# Mutations in a minibinder designed against a bleomycin resistance protein

The target was a bleomycin resistance protein from Flavobacteriaceae.

Target sequence: MKITKQFLQVHPVLAVKDVTAAIGFYVHNLGFTLAFADDTKEPRYAGVRRDSVEIHLQWHDASEWQYGIDRPMLRFVIADTEALFNEYKTKGVFHEDTQLRETAWHTKEFAFYDLDRNGLTFYEDL

Starting binder sequence: NLFTEAEMKRAAAAGLKVARATIAEDLGDDLKKATIEETVNEEDDLVAGNLDVVITKGGKETKLLYLFAIPSKEVMEDDKTIKVQVLEVPQ

Predicted structure:
Amino acid sequence: MKITKQFLQVHPVLAVKDVTAAIGFYVHNLGFTLAFADDTKEPRYAGVRRDSVEIHLQWHDASEWQYGIDRPMLRFVIADTEALFNEYKTKGVFHEDTQLRETAWHTKEFAFYDLDRNGLTFYEDL
Amino acid sequence: NLFTEAEMKRAAAAGLKVARATIAEDLGDDLKKATIEETVNEEDDLVAGNLDVVITKGGKETKLLYLFAIPSKEVMEDDKTIKVQVLEVPQ
């Protein structure tokens, strides 16, 4: 085999107001694992991982939030969205709009926001 | 610098040892009132663990999460370089 993959992963960097609290949300509520943190007491940059997906959490000062920070909508490709939906429905993370639905473009998906309003969509192609 | 299977197991043991010691130091006498659930994720490029601590005192529960992450053999080789994050579980 002569072809080597060049693109191995991408690590989205999400803006958060409190890295410790964000670690708690992703680890405790969403079943991620801590991958690293830049400080034990007051981290400003950390990584969390679940399976082959890794997300980085970057502290942003209160003054930056006052002037606006763009927050992405991440689209996670999930092997079994119904199973994941059932896992998360007991974690208090859903918003009142959150529902598992089939889309016109043939996905099954649901979505909610993290503590800092970064968007999280979880979907499976049908 | 990927971990071998034997190194993953040693890293898991080292991380749990440090985290348990940290919990014991933090809780002191309250350790006897705590339940601790331990979960370890072993991968060839990361060994990480969660220790979920629940303390019941006077009918009230306090929930803490202790976390370690061991990304390399250098961190594994010295227990004092293994860092433990502590946070209160969100309500």

All structures and binding effects reported here were computed, and none was measured.

(1) The binder mutation P71->R improved predicted binding. P71, in the third strand, had made no stable contact, whereas R71 hydrogen-bonded to the backbone of target A35, despite lying near the like charge of target R49. Proline is a poor strand residue and donates no hydrogen bonds, which may explain the gain. This mutant became the incumbent, the best design so far.

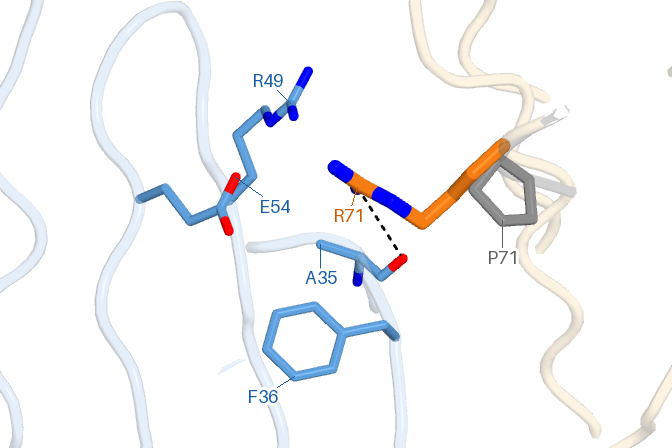
P71->R near target A35, F36, R49 and E54, with the old side chain in gray, the new one in orange and target residues in blue. Throughout, dashed lines are the polar contacts of just the one model drawn; the text follows the consensus of the predictions, so the two can differ.

(2) L65->A/L67->D/K83->E scored far below the incumbent and gave no reliable bound structure. Both third-strand leucines had rested on target V27, and L67 also on target L34, while loop residue K83 only grazed target T40. Shrinking one leucine and charging the other probably spoiled a hydrophobic contact, although the individual effects were not separated.

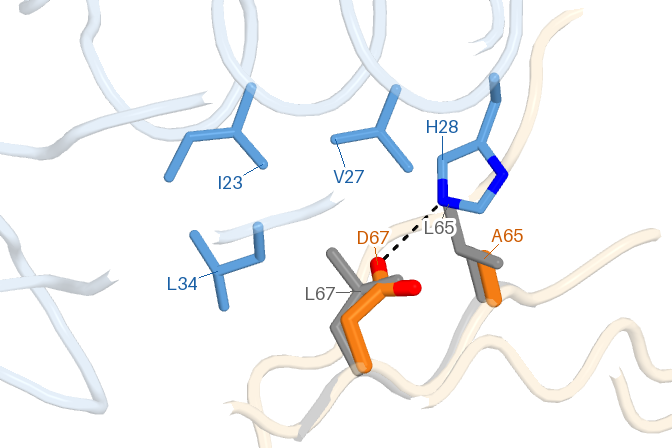
L67->D and L65->A beside target I23, V27, H28 and L34.

(3) With L46->A/R71->L/V84->L, predicted binding was greatly reduced, and the binder could not be placed with confidence. The mutant shortened L46, which had packed from the second strand against target A35 and R49, and replaced the hydrogen-bonding R71. Loop residue V84 had hardly reached target T40, making it the less likely cause.

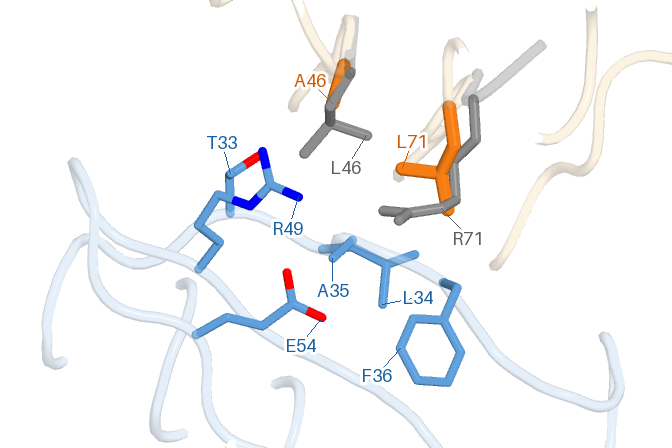
L46->A and R71->L, overlaid on the incumbent's pose, near target L34, A35, F36 and R49.

(4) L65->V alone was far inferior by the score, and its binding mode was uncertain. Valine is hydrophobic but shorter than leucine, and branches closer to the backbone. The contact with target V27 therefore appeared to depend on reach or shape as well as nonpolar character.

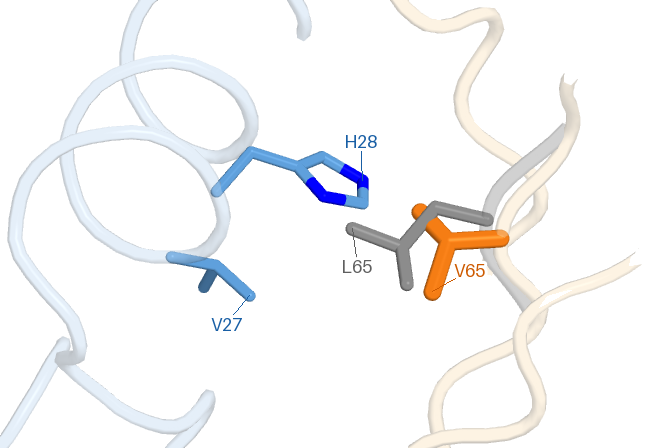
L65->V opposite target V27 and H28.

(5) L46->A, now on its own, scored far below the incumbent, again without a dependable pose. Alanine presumably could not fill the space that leucine had occupied against target A35 and R49. This mutation was sufficient for a loss like that of mutant 3.

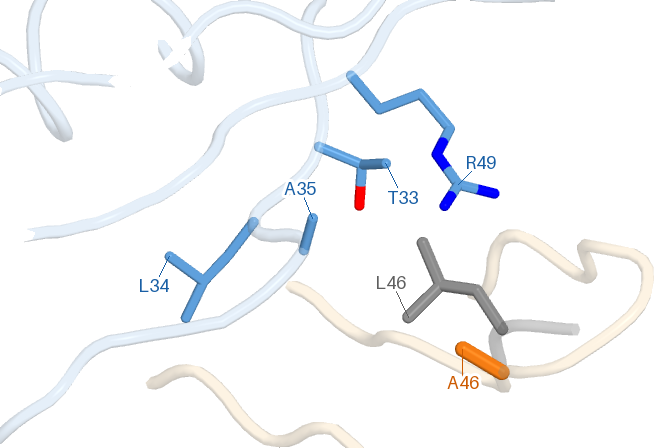
L46->A, overlaid on the incumbent's pose, with target T33, L34, A35 and R49.

(6) D45->E/A69->P/R71->Q sharply reduced predicted binding and left no convincing complex. Loop residue D45 had formed a salt bridge with target R49, and A69 had packed against target L34 and A35. Proline could have distorted the third strand, but the longer acid and the loss of R71 may also have contributed.

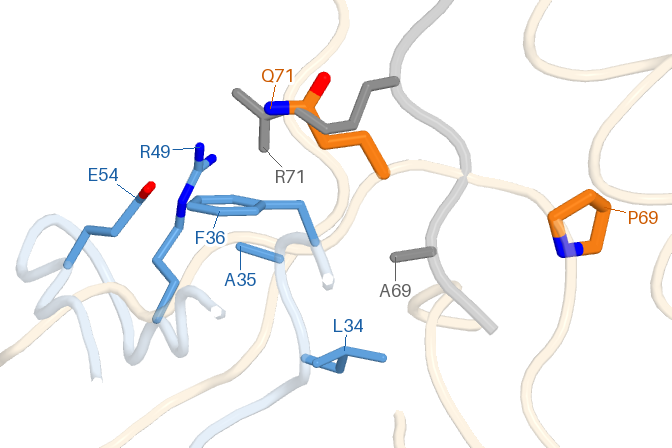
A69->P and R71->Q, overlaid on the incumbent's pose, near target L34, A35, F36 and R49.

(7) A69->E scored below the incumbent. Glutamate kept the contact with target A35 but not L34, and the binder shifted. Binder N41 gained hydrogen bonds to target R49 and the D51 backbone, while binder E43 lost its salt bridge to R49 and approached the like-charged D51. Binder L46 and L67 lost packing on target A35 and V27, respectively. The site seemed ill suited to a larger, charged residue.

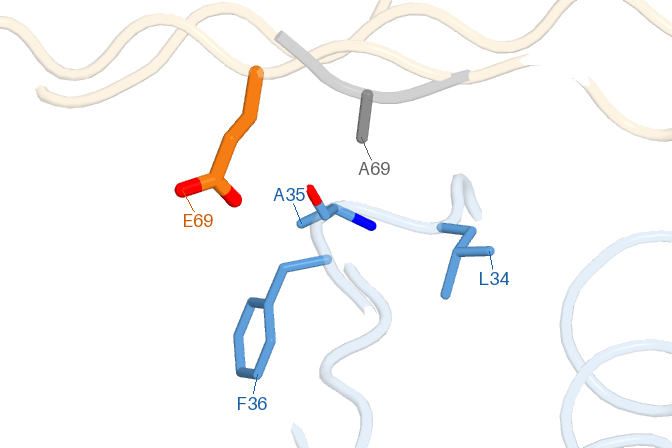
A69->E against target L34, A35 and F36.

(8) M8->R/A48->S/N50->Q was superior by the score and became the incumbent. In the second strand, A48 had only brushed target T33 and L34, whereas S48 packed against T33 and hydrogen-bonded to it. Position 50 remained marginal at target V27, and position 8, in the first helix, made no steady contact before or after. The small hydroxyl side chain was the likeliest source of the gain, though it was not tested alone.

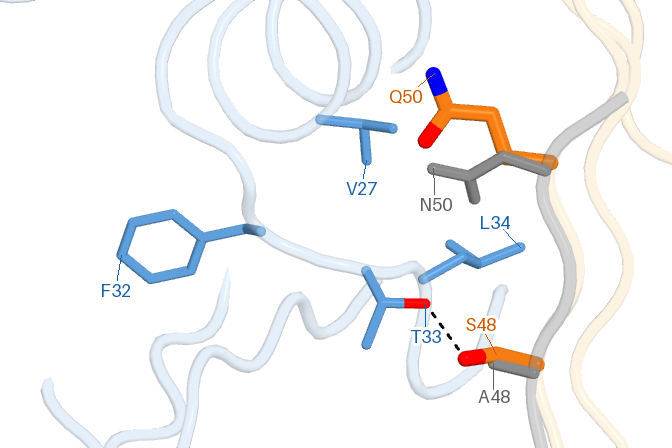
A48->S and N50->Q near target V27, F32, T33 and L34.

(9) For Q50->Y, predicted binding fell steeply. Tyrosine packed against target V27, which glutamine had scarcely touched, but binder L67 lost both V27 and L34, and binder Q85 lost its hydrogen bond to the target D39 backbone. The ring apparently gained its contact by displacing a more valuable one.

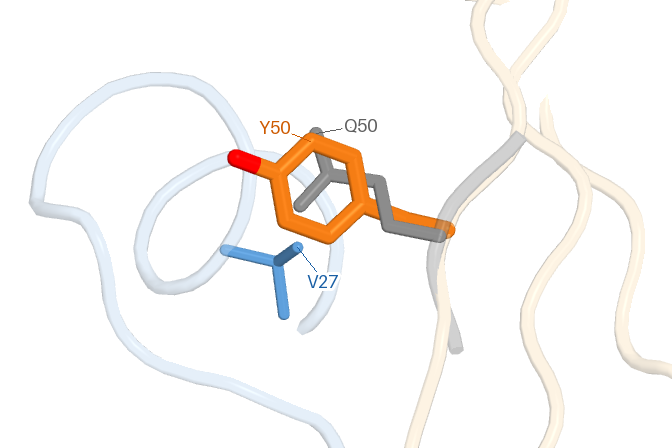
Q50->Y next to target V27.

(10) Q50->N/R71->Y/V84->H scored far below the incumbent. Y71 packed on target A35 and F36, which R71 by now only skimmed. N50 stayed marginal, and H84 made no lasting contact. Binder N41 and L87 gained packing, but S48 lost its packing on target T33, and Q85 lost target L34 and the D39 backbone. These exchanges did not identify the responsible mutation.

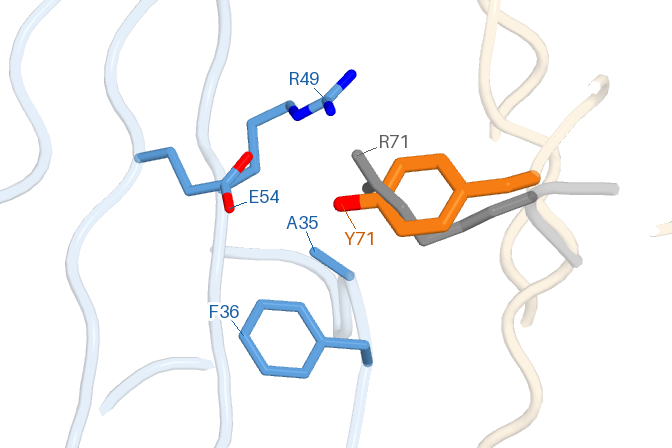
R71->Y near target A35, F36, R49 and E54.

(11) R71->D/L87->W was markedly inferior by the score. D71 gave up the arginine's light contact with the target. In the fourth strand, W87 retained the leucine's packing on target T20 and G24 and added H28, while binder N41 gained target T33. The contacts did not account for so large a loss.

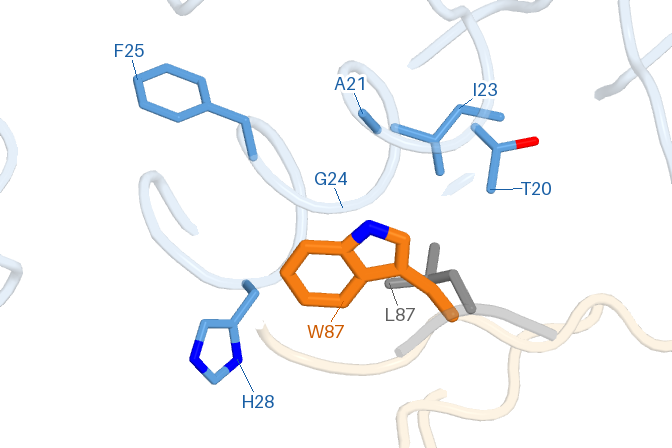
L87->W beside target T20, I23, G24 and H28.

(12) L46->Q/S48->L/A69->Y greatly reduced predicted binding, and no trustworthy pose emerged. The mutant made position 46 polar, removed the hydroxyl that bonded to target T33, and put a large ring where alanine had met target L34 and A35. Any of these could have disturbed the fit against that target strand.

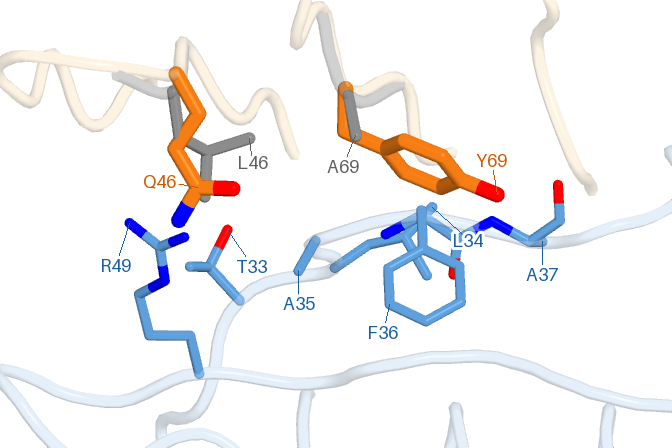
A69->Y and L46->Q, overlaid on the incumbent's pose, along target T33 to A37 and R49.

(13) N41->S/L46->R scored far below the incumbent, with its placement unresolved. N41, in the first strand, had been only in slight contact with target T33. The likelier cause was at position 46, where a positive charge replaced the leucine lying against target A35 and the positively charged R49.

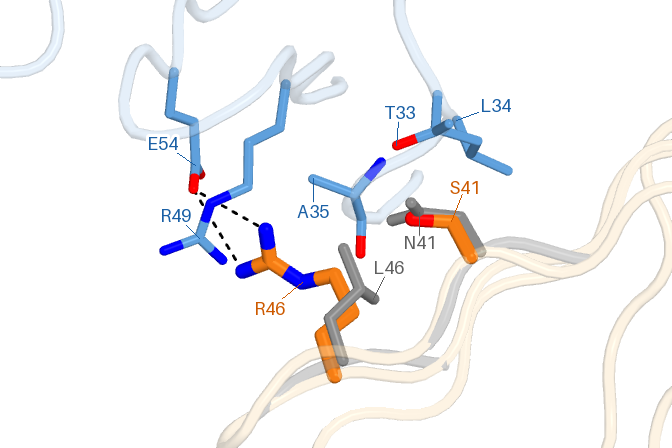
L46->R and N41->S near target T33, A35, R49 and E54.

(14) D52->S/A69->I/L87->Y was also far inferior by the score and lacked a credible complex. Second-strand D52 had only grazed target H28. The other mutations enlarged side chains already packed against the target, A69 on L34 and A35, and L87 on T20 and G24, so crowding was a plausible explanation.

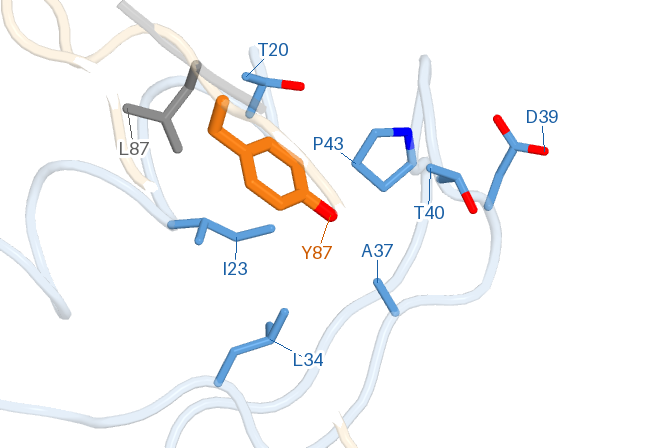
L87->Y with target T20, I23, L34, T40 and P43.

(15) E43->Q/E88->V improved predicted binding and was carried forward. In the first strand, Q43 exchanged the salt bridge with target R49 for hydrogen bonds to R49 and the target D51 backbone. A neutral amide may suit a site flanked by opposite charges, although its effect was not isolated. V88 lightly touched target T20, where E88 had no stable contact. Elsewhere, binder S48 bonded to the target L34 backbone, L87 moved from target T20 to T40, and V89 took up T20. Binder Q85 lost target L34 and D39.

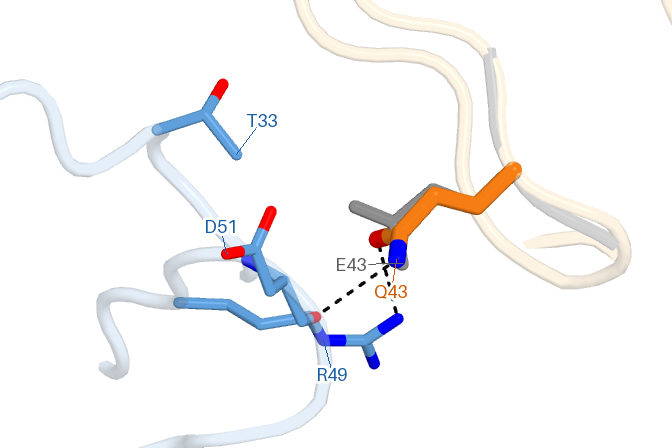
E43->Q near target T33, R49 and D51.

(16) A69->L/L87->Y scored far below the new incumbent. L69 kept target L34 but traded A35 for F36, and Y87 kept target T40 but traded I23 and P43 for L34 and A37. Binder Q43 lost its bond to target D51, while L46 and S48 lost packing on target R49 and T33, respectively. The added bulk seemed to unseat neighboring strands.

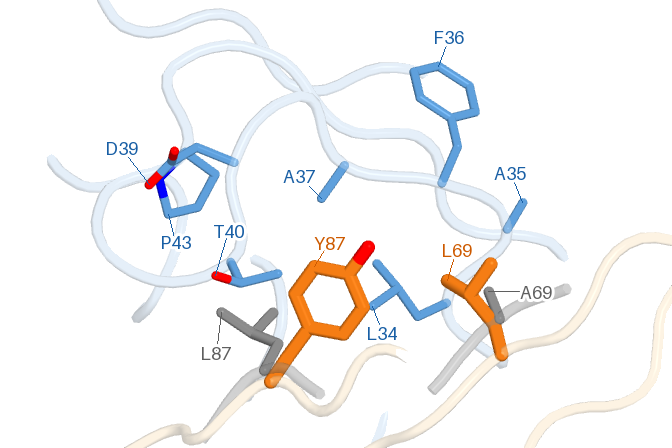
L87->Y and A69->L among target L34, A35, F36, A37, T40 and P43.

(17) Under Q43->E/L67->I, predicted binding was reduced. E43 restored the salt bridge with target R49 but lacked the bond to the D51 backbone. I67 packed on target V27 and L34 as leucine had, yet binder L65 lost V27, and S48 lost its T33 packing and L34 backbone bond. The result was consistent with a preference for glutamine, but isoleucine's different branching could also have been responsible.

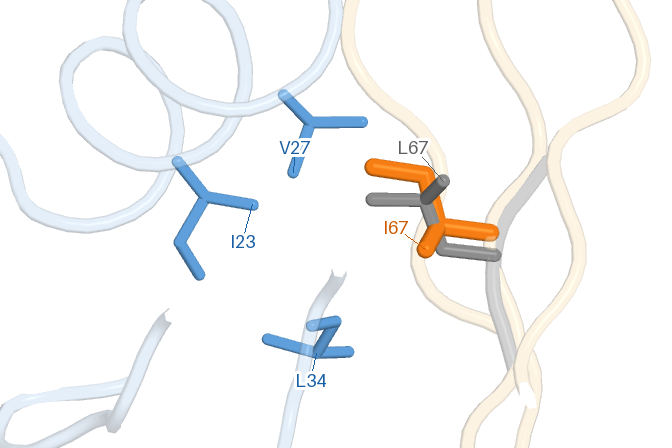
L67->I against target I23, V27 and L34.

(18) N41->D/L46->K/S48->Y was far inferior by the score. D41 no longer packed on target T33. K46 formed a salt bridge with target E54, but gave up the leucine's packing and sat near the like charge of target R49. Y48 packed broadly on target T33, L34, A35 and R49 and hydrogen-bonded to R49, but lacked the serine's bond to the L34 backbone. Binder Q43 and Q50 lost target D51 and V27, respectively. The new contacts evidently did not offset these losses.

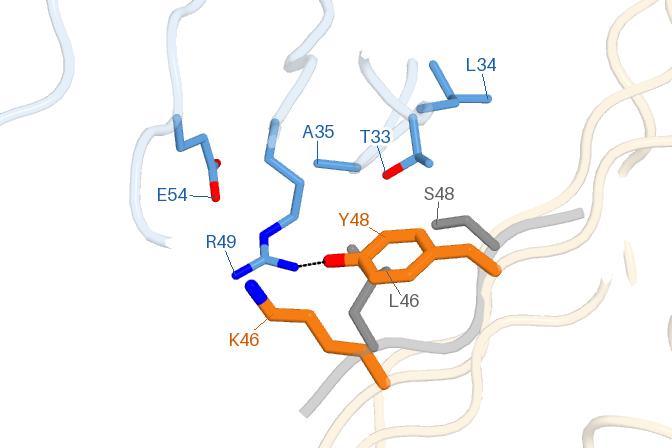
S48->Y and L46->K near target T33, L34, A35, R49 and E54.

Mutant 15 was the best design overall. It carried M8->R/E43->Q/A48->S/N50->Q/P71->R/E88->V, scored far above the starting binder, and had a confidently predicted interface.

Final binder sequence: NLFTEAERKRAAAAGLKVARATIAEDLGDDLKKATIEETVNEQDDLVSGQLDVVITKGGKETKLLYLFAIRSKEVMEDDKTIKVQVLVVPQ

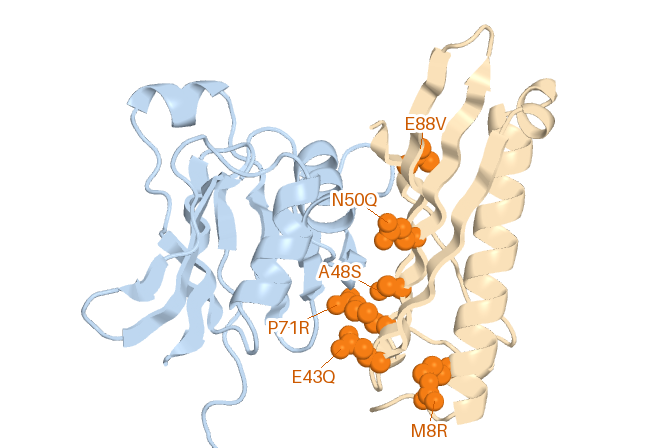
The final complex, with the target in pale blue, the binder in pale orange and the side chains that differ from the start as orange spheres.

The predictions favored a closely fitting hydrophobic center: binder L46 against target A35 and R49, L65 and L67 against target V27, and L67 and the small A69 against target L34. Single mutations supported leucine at 46 and 65 and alanine at 69. Around this center, they favored polar binder residues of modest size, with Q43 and D45 engaging target R49, S48 at target T33 and the L34 backbone, and Q50 beside target V27, though this evidence came from combined mutations. Arginine was preferred to proline at 71 and finally lay on target F36. At the other edge, binder L87 covered target I23, T40 and P43, V89 met T20, and Q91 bonded to H28.

The changes to avoid, by these predictions, were shortening L46 or L65, placing polar or charged residues at 46, and enlarging A69. Every mutant with a new aromatic ring at 48, 50, 69, 71 or 87 also scored far lower, even when the ring gained contacts, although only position 50 was tested alone.